The target is a Roadblock/LAMTOR2 domain-containing protein from Bacteria, and the binder is a minibinder of 88 residues.

Target sequence: MLPEALLDRIFQLSPRVRYAAVRVGTQLWVRQREGIANASAAETDRFEELLVNPALLTLVTQRGAIDCGGARCLLVRYGQCFQFVRAWADGHVSVALDPAADVIGLAGQLDGLLEGMAS

Starting binder sequence: MTKTEEYVIDLRARTKEAEKLVAKIGPKFGKIKRLMQKGLKVIKKIVAYMQKQKNNKGFAITARIIYAALKTFLENAIPLAKELIAEQ

Backbone model:
């Protein structure tokens, strides 16, 4: 599955998807919904997706392996958004959601979408 | 030498390399340079705590988890810094 096609599917899930990124190895595909307030800058996106999110996923994966049955996804409430992060292929998928979103429902849809498209 | 002490030595070496490269990032990428510097500063504080706990067997599993996460950050920070230097 091409990363651009995955981004299309993610944005089709809800108008509340503000931003999505797909990382495969060191390569990064980023898409942001037009006209959103407080849109992130490209430098911030590179910091987040190449440094922060891989480290966070490593942490929760290692912790989950102890006695939680592994890690499925990470959901973080930031001041301006919810951010869903999950390992996928040789990298990860990151999705920023409007705080008004049905976040738990959307996380389930994202989890199912990414499971169906794994590897 | 304990495993925790081995992690500290490795993380300090990687942090030092990352700091050298990040310092070379020019003004075009000032925002991400500052973000990376702040991240490295936090890592140094965490590593200092790990050093204090180096002989604490109750900390061993925690140390391994922290090591894995910080190593991931540092391993990605070095090539990102090189890329940013080249892009300016």
């Amino acid at each position: 599955m091409l990363p651009e096609a995955l981004l299309d599917r993610i944005f089709q899930l809800s108008p509340r998807v503000r931003y999505a990124a797909v990382r495969v190895g060191t390569q990064l595909w980023v898409r942001q919904r037009e006209g959103i307030a407080n849109a992130s800058a490209a430098e911030t996106d590179r910091f987040e997706e190449l440094l922060v999110n891989p480290a966070l996923l490593t942490l929760v994966t290692q912790r989950g392996a102890i006695d939680c049955g592994g890690a499925r996804c990470l959901l973080v409430r930031y001041g301006q958004c919810f951010q869903f992060v999950r390992a996928w292929a040789d990298g990860h998928v990151s999705v920023a959601l409007d705080p008004a979103a049905d976040v738990i429902g959307l996380a389930g849809q994202l989890d199912g979408l990414l499971e169906g498209m794994a590897s | 030498m304990t495993k925790t002490e081995e992690y500290v030595i490795d993380l300090r070496a990687r942090t030092k390399e990352a700091e050298k490269l990040v310092a070379k990032i020019g003004p075009k990428f000032g925002k991400i340079k500052r973000l990376m510097q702040k991240g490295l500063k936090v890592i140094k504080k965490i590593v200092a705590y790990m050093q204090k706990q180096k002989n604490n067997k109750g900390f061993a599993i925690t140390a391994r988890i922290i090591y894995a996460a910080l190593k991931t950050f540092l391993e990605n920070a070095i090539p990102l810094a090189k890329e940013l230097i080249a892009e300016q």

Every structure and every outcome described here comes from computation, not from a laboratory measurement.

## Step 1: Ile32→Arg with Asn76→Tyr

Ile32, on the binder's second helix, packs against Glu43, Arg46 and Phe47 of the target. Asn76, on the third helix, uses its side chain to hydrogen-bond the backbone of target Leu50. Both are replaced together, and predicted affinity is much lower, so the starting design remains the current lead. The model gives no reliable placement for the new side chains. A likely problem is charge: Arg32 would put a positive group near the target's own Arg46.

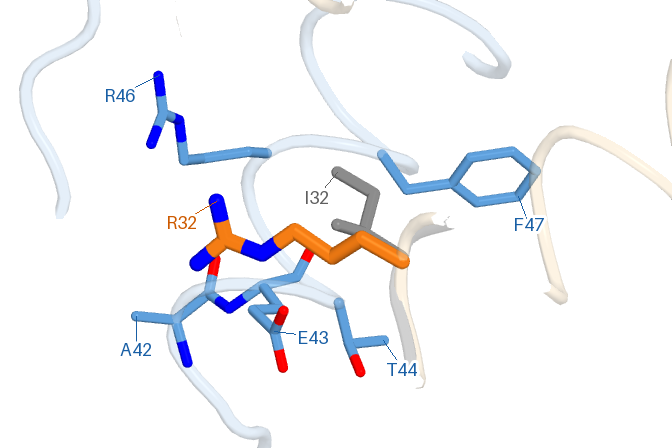
Ile32→Arg, laid onto the earlier design's pose, with the old side chain in gray, the new one in orange and target residues including Glu43, Arg46 and Phe47 in blue. Throughout, dashed lines are the polar contacts of just the one model drawn; the text counts only contacts that most of the models share.

## Step 2: Phe29→Tyr with Glu83→Lys

Phe29, in the loop before the second helix, packs on target Glu43. Glu83, on the third helix, forms a salt bridge with target Arg46. The pair is predicted to be tolerated, with affinity essentially level, and neither replacement is carried forward. Tyr29 still packs on Glu43, while Lys83 now sits near Arg46 with the same charge. That should be unfavorable, yet no clear penalty appears; perhaps Glu87, which also pairs with Arg46, softens the loss.

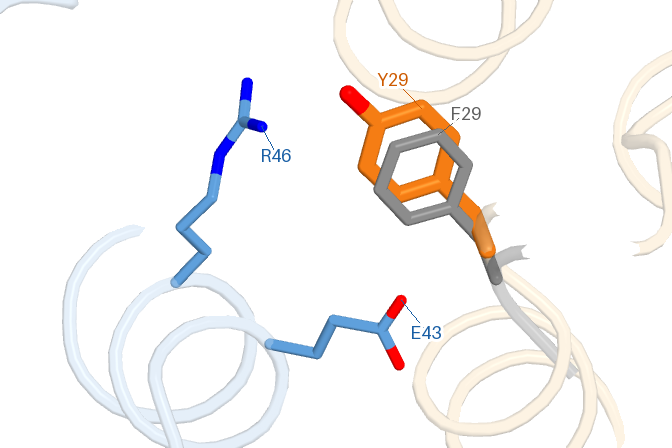
Phe29→Tyr beside target residues Glu43 and Arg46.

## Step 3: Arg64→Tyr with Asn76→Met

Arg64, near the start of the third helix, hydrogen-bonds target Gln62. Asn76 again offers its side-chain hydrogen bond to the backbone of Leu50. Predicted affinity is lower with both replaced, and the current lead stands. The new contacts cannot be read with confidence. Met76 has no group suited to replacing the amide's hydrogen bond, which may account for part of the loss, though Tyr64 could contribute as well.

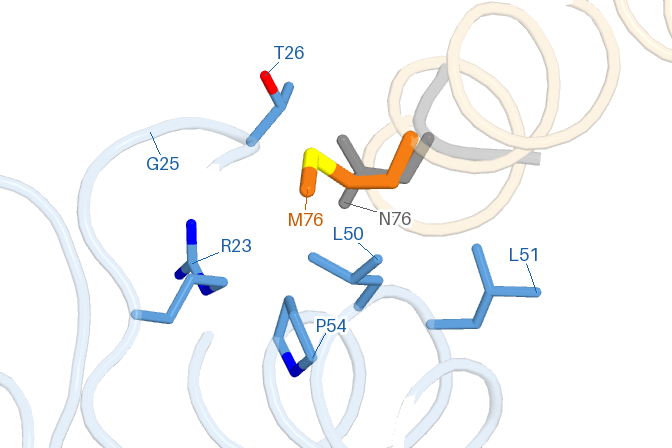
Asn76→Met near target residues Leu50, Leu51 and Pro54.

## Step 4: Met36→Ile with Glu87→Arg

Met36, on the second helix, packs on target Phe47 and Leu51. Glu87, close to the end of the third helix, forms a salt bridge with target Arg46. This pair is predicted to be damaging, and it is set aside. Ile36 keeps both of its predecessor's contacts, but Arg87 faces Arg46 with like charge, and the unchanged Ile32 no longer packs on Arg46. Charge repulsion is the likelier cause, although the two replacements are not separated.

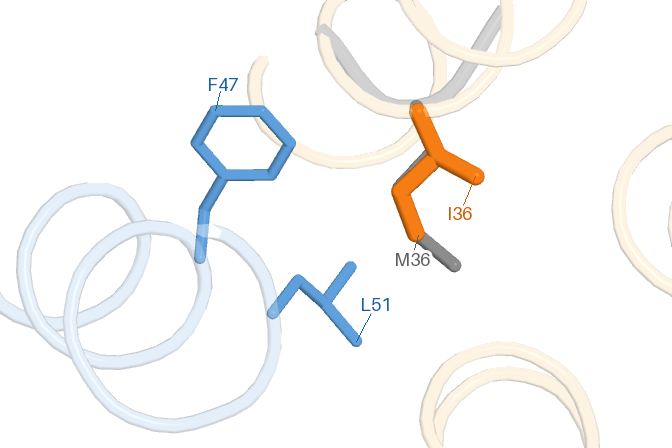
Met36→Ile against target residues Phe47 and Leu51.

## Step 5: Ile65→Leu with Ala77→Ile

Both positions lie on the third helix. Ile65 packs on target Leu59 and Gln62, and Ala77 packs on Leu51. The computed affinity hardly moves, so the current lead keeps its original residues. Leu65 gives up Leu59 and instead packs on Gln62, Arg63 and Ile66; Ile77 stays on Leu51, while Met36 loses its contact with Phe47. These gains and losses plausibly offset one another.

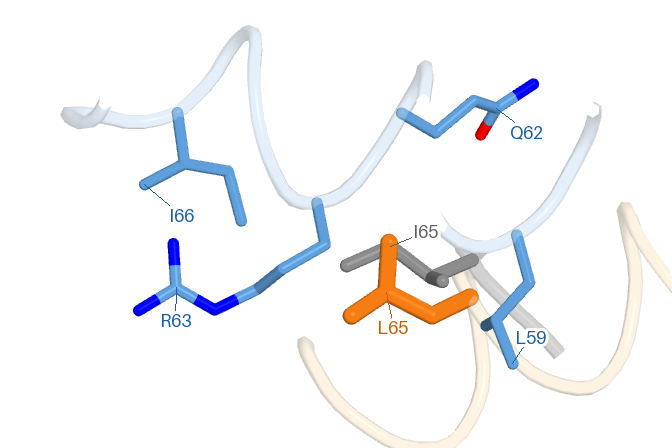
Ile65→Leu among target residues Leu59, Gln62, Arg63 and Ile66.

## Step 6: Leu80→Phe with Leu84→Phe

Leu80, on the third helix, packs on target Leu50 and Leu51. Leu84, one turn further along, makes only slight contact with Arg46. With two phenylalanines in their place, predicted affinity is much lower, and the lead does not change. The modelled position of the new rings is too uncertain to interpret. Size is a reasonable suspect, since a phenyl ring is bulkier than leucine's side chain and may not fit where Leu80 does.

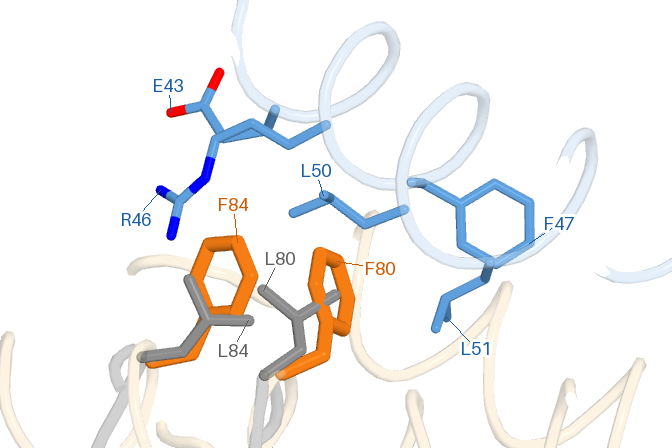
Leu80→Phe and Leu84→Phe near target residues Arg46, Phe47, Leu50 and Leu51.

## Step 7: Glu6→Gln with Thr72→Val

Glu6, on the first helix, has no lasting contact with the target. Thr72, on the third, packs on target Pro54 and Ala55 and hydrogen-bonds Thr58. Here predicted affinity is higher, and both replacements enter the current lead. Gln6 remains out of contact. Val72 packs on Pro54 and Thr58 without the hydrogen bond, and the backbones of Lys31 and Ile32 now hydrogen-bond Glu43. Valine's nonpolar side chain may suit Pro54 better, but the pair shares the credit.

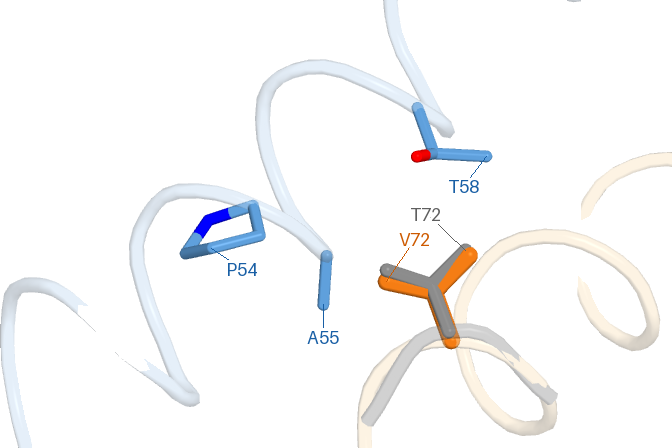
Thr72→Val beside target residues Pro54, Ala55 and Thr58.

## Step 8: Gly30→Ala with Ala48→Lys

Gly30 opens the second helix and only grazes target Glu43; Ala48, further along that helix, has no steady contact. The combination is predicted to be strongly damaging, so the lead keeps Gly30 and Ala48. The direct contacts of the two positions look the same as before. What disappears lies next door: the backbone hydrogen bonds from Lys31 and Ile32 to Glu43, and Ile32's packing on Arg46. Even a methyl group at position 30 may disturb this stretch.

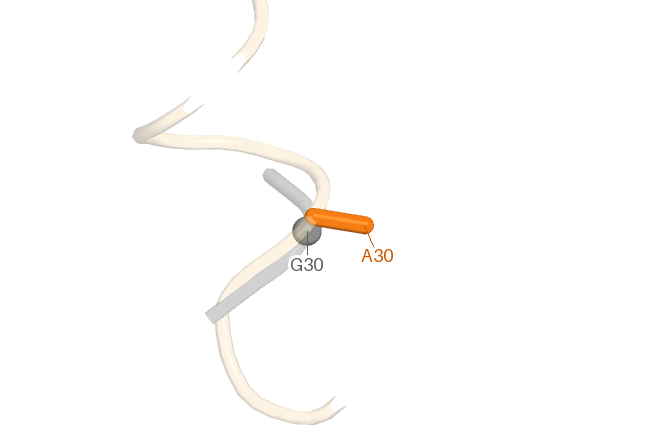
Gly30→Ala, with no target residue close enough to be drawn.

## Step 9: Gly30→Ala with Val42→Gly

Gly30→Ala is tried again, now beside a replacement of Val42, a second-helix residue with no steady target contact. Predicted affinity is lower than the current lead's, which is kept. Once more Ala30 touches Glu43 only lightly, and the backbone hydrogen bonds from Lys31 and Ile32 to Glu43 are gone. The shared loss points toward position 30, but Gly42 could also matter, because glycine makes a helix more flexible.

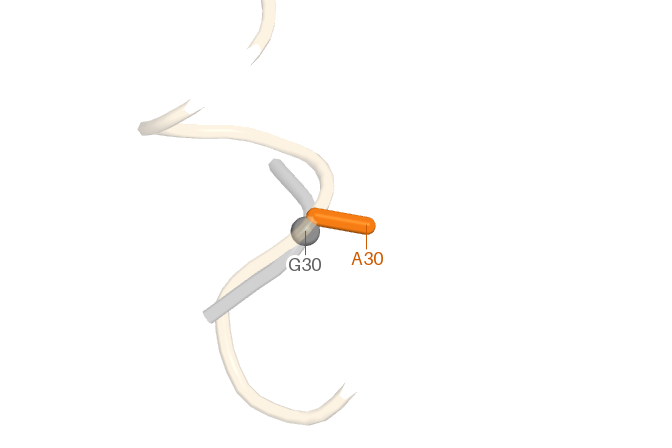
Gly30→Ala in its second pairing, with no target residue near enough to be drawn.

## Step 10: Ile65→Gln with Ala69→Trp

Ile65 packs on target Leu59 and Gln62; Ala69, one turn along the third helix, also packs on Leu59. The replacements bring a large drop in predicted affinity, and neither is retained. No dependable contacts emerge for either new side chain. Tryptophan is far larger than alanine and probably cannot occupy the same close space beside Leu59, while Gln65 gives up nonpolar surface.

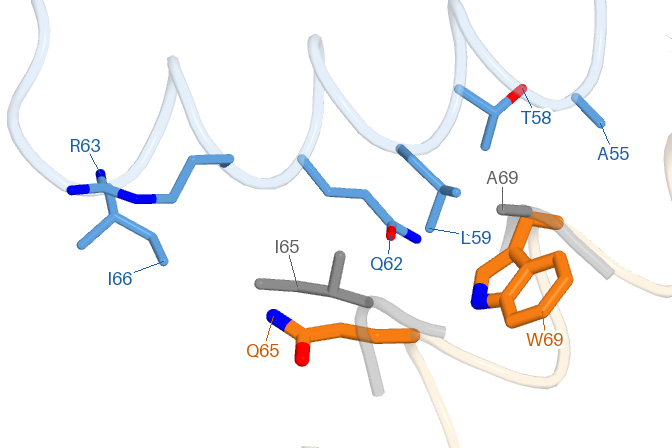
Ile65→Gln and Ala69→Trp around target residues Leu59, Gln62 and Ile66.

## Step 11: Met36→Tyr with Glu87→Tyr

Met36 packs on target Phe47 and Leu51, and Glu87 holds its salt bridge with Arg46. Replacing both with tyrosine is predicted to be severely damaging; Met36 and Glu87 stay in the lead. The model does not settle on a trustworthy arrangement for the tyrosines. One sure change is that Tyr87 lacks the negative charge that pairs with Arg46, and the larger, more rigid Tyr36 may add to the trouble.

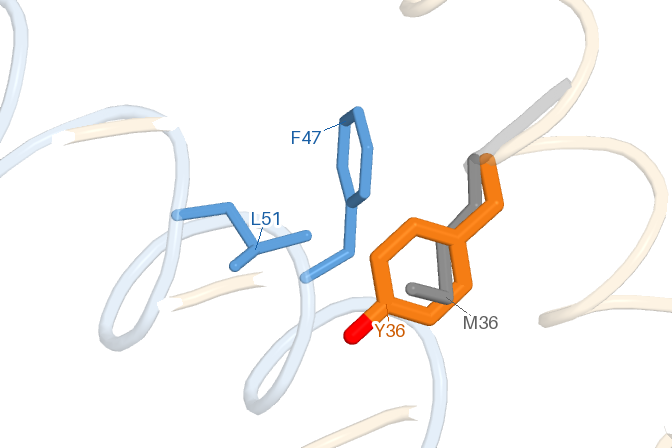
Met36→Tyr, laid onto the earlier design's pose, near target residues Phe47 and Leu51.

## Step 12: Thr2→Asn with Gly39→Ala

Thr2 lies in the loop at the start of the chain and Gly39 in the second helix; neither has a steady contact with the target. Predicted affinity is higher, and the current lead takes on both replacements. Asn2 stays clear of the target, whereas Ala39 now packs on Phe47. Phe73 gains Ala55 but gives up Phe47 in this model. The added methyl group on Phe47 is a plausible source of the gain.

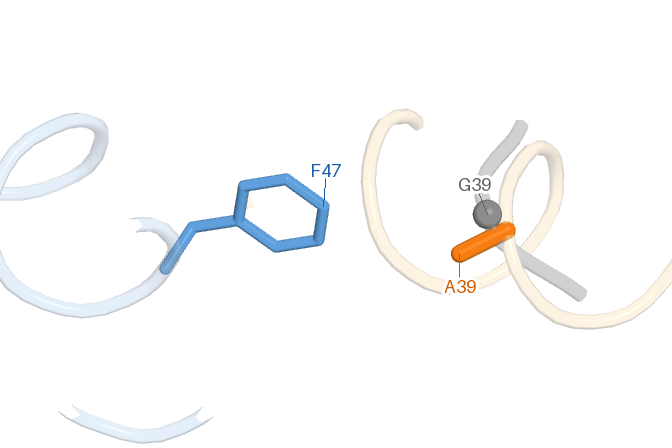
Gly39→Ala facing target residue Phe47.

## Step 13: Ile32→Tyr with Arg64→Ile

Ile32 still packs on target Glu43, Arg46 and Phe47, while Arg64 makes only light contact with Gln62 in this version of the lead. The outcome is a much lower predicted affinity, and the lead is unchanged. The new side chains have no reliable modelled position. Tyrosine's greater size and polar hydroxyl may be a poor match for the space Ile32 fills, though Ile64 is not cleared of blame.

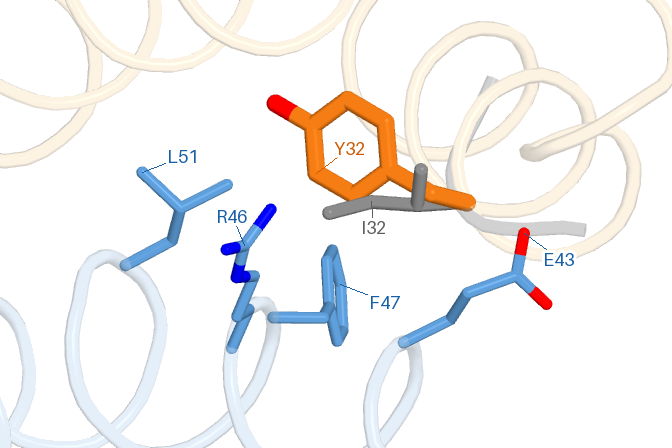
Ile32→Tyr near target residues Glu43, Arg46, Phe47 and Leu51.

## Step 14: Ile61→Trp with Ala68→Lys

Ile61, at the start of the third helix, lightly touches target Ile66, and Ala68 packs on Gln62. Together the replacements are predicted to be highly damaging, so they are dropped. Trp61 does pack on Ile66, Lys68 keeps Gln62, and new hydrogen bonds link Lys31 to Thr44 and the backbone of Ile65 to Gln62. Against this, Ile65 loses Leu59 and Ala77 loses Leu51. The larger side chains may displace the helix from its nonpolar contacts.

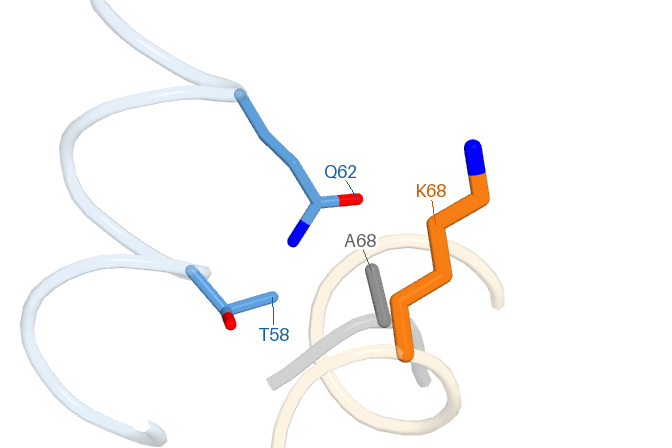
Ala68→Lys beside target residues Thr58 and Gln62.

## Step 15: Ile32→Ala with Leu84→Ala

Ile32 has the same three target partners, Glu43, Arg46 and Phe47, and Leu84 brushes Arg46. Trimming both to alanine gives a far lower predicted affinity, and the lead retains the larger residues. The variant's contacts are not confidently modelled. Alanine has much less nonpolar surface than isoleucine, so lost packing at position 32 is the probable main cost.

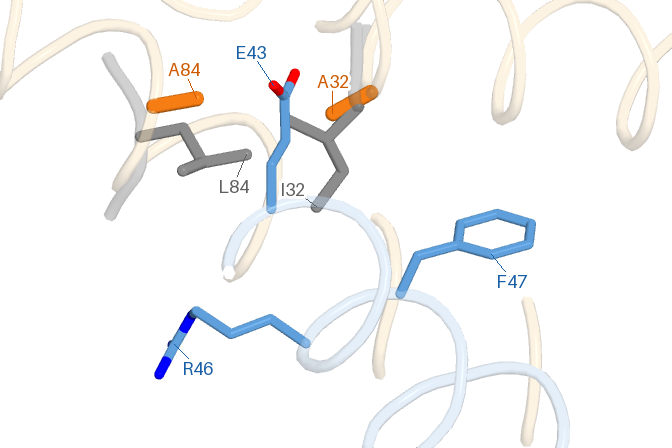
Ile32→Ala and Leu84→Ala near target residues Glu43, Arg46 and Phe47.

## Step 16: Phe29→Tyr with Ala68→Leu

Phe29 packs on target Glu43 and Ala68 on Gln62. Predicted affinity is lower with this pair, leaving the lead as it is. Yet Tyr29 still packs on Glu43 and Leu68 on Gln62, so the contacts do not explain the result. Phe29→Tyr is tolerated in its earlier pairing, which makes the bulkier Leu68 the stronger suspect, without proving it.

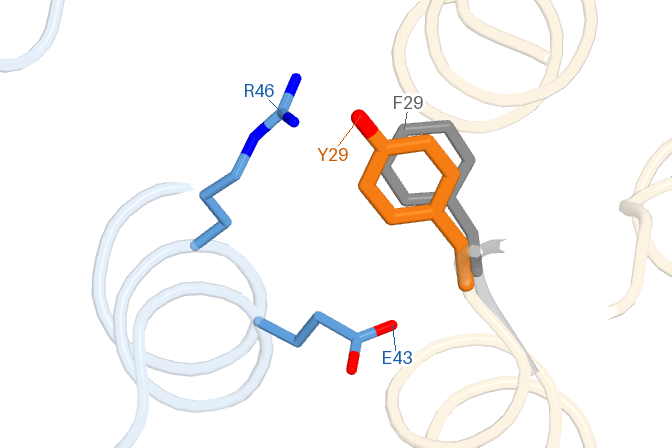
Phe29→Tyr, in its pairing with Ala68→Leu, beside target residues Glu43 and Arg46.

## Step 17: Lys38→Arg with Ile65→Leu

Lys38, on the second helix, has no steady target contact; Ile65 packs on target Leu59 and Gln62. This pair is predicted to be advantageous, and both replacements join the lead. Arg38 stays out of contact and keeps the positive charge. Leu65 packs on Gln62 and Arg63, but Ala69 loses Leu59. The contacts do not clearly account for the gain, and Ile65→Leu is merely neutral in its earlier pairing.

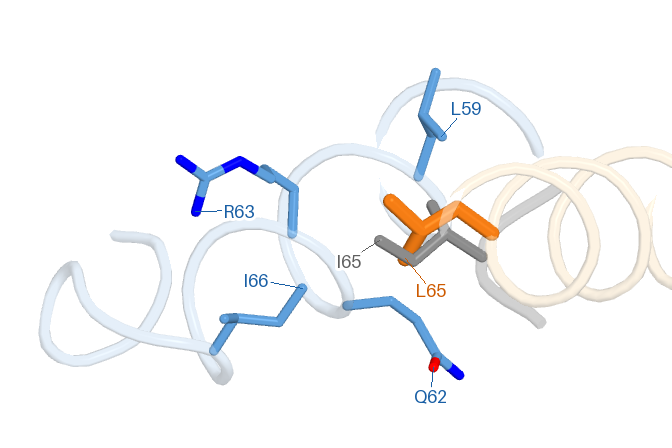
Ile65→Leu among target residues Leu59, Gln62, Arg63 and Ile66.

## The best design

The last lead is the best design overall, with a predicted affinity far above the starting design's. It carries Thr2→Asn, Glu6→Gln, Lys38→Arg, Gly39→Ala, Ile65→Leu and Thr72→Val.

Final binder sequence: MNKTEQYVIDLRARTKEAEKLVAKIGPKFGKIKRLMQRALKVIKKIVAYMQKQKNNKGFAITARLIYAALKVFLENAIPLAKELIAEQ

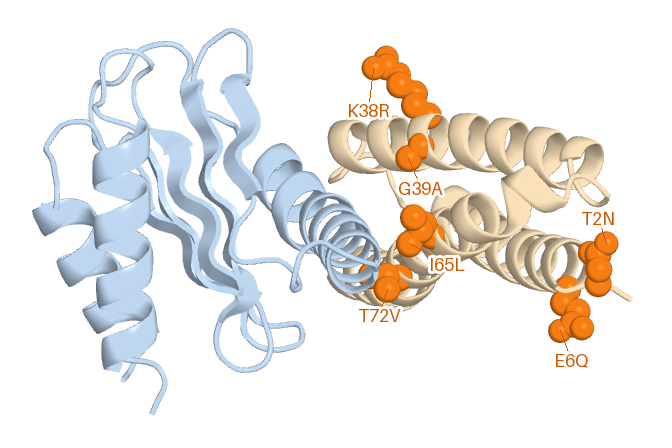
The whole final complex, with the target in pale blue, the binder in pale orange and the side chains that differ from the start as orange spheres.

## What this target wants from a binder

The predictions favor a nonpolar second and third helix against the target's Phe47, Leu50 and Leu51, framed by a few polar contacts. Position 32 is the most demanding: arginine, tyrosine and alanine all accompany large losses, so a mid-sized nonpolar residue such as isoleucine is preferred. Met36 and Leu80 also look best kept, and small residues suit positions 39, 68, 69 and 77, although isoleucine at 77 is tolerated in one pairing. Valine at 72 and leucine at 65 belong to improved pairs, so their individual value is likely but unproven.

Among polar positions, Asn76 deserves keeping for its bond to the backbone of Leu50, and Arg64 for its bond to Gln62. Near target Arg46, negative side chains make sense: replacements of Glu87 coincide with losses, while Glu83→Lys is tolerated. Gly30 is best left alone, since alanine there twice accompanies the loss of neighboring backbone hydrogen bonds to Glu43. The main things to avoid are bulky aromatic replacements on the helices, added positive charge near Arg46, and trimming Ile32. Because replacements come in pairs, each of these lessons is a leaning rather than a rule.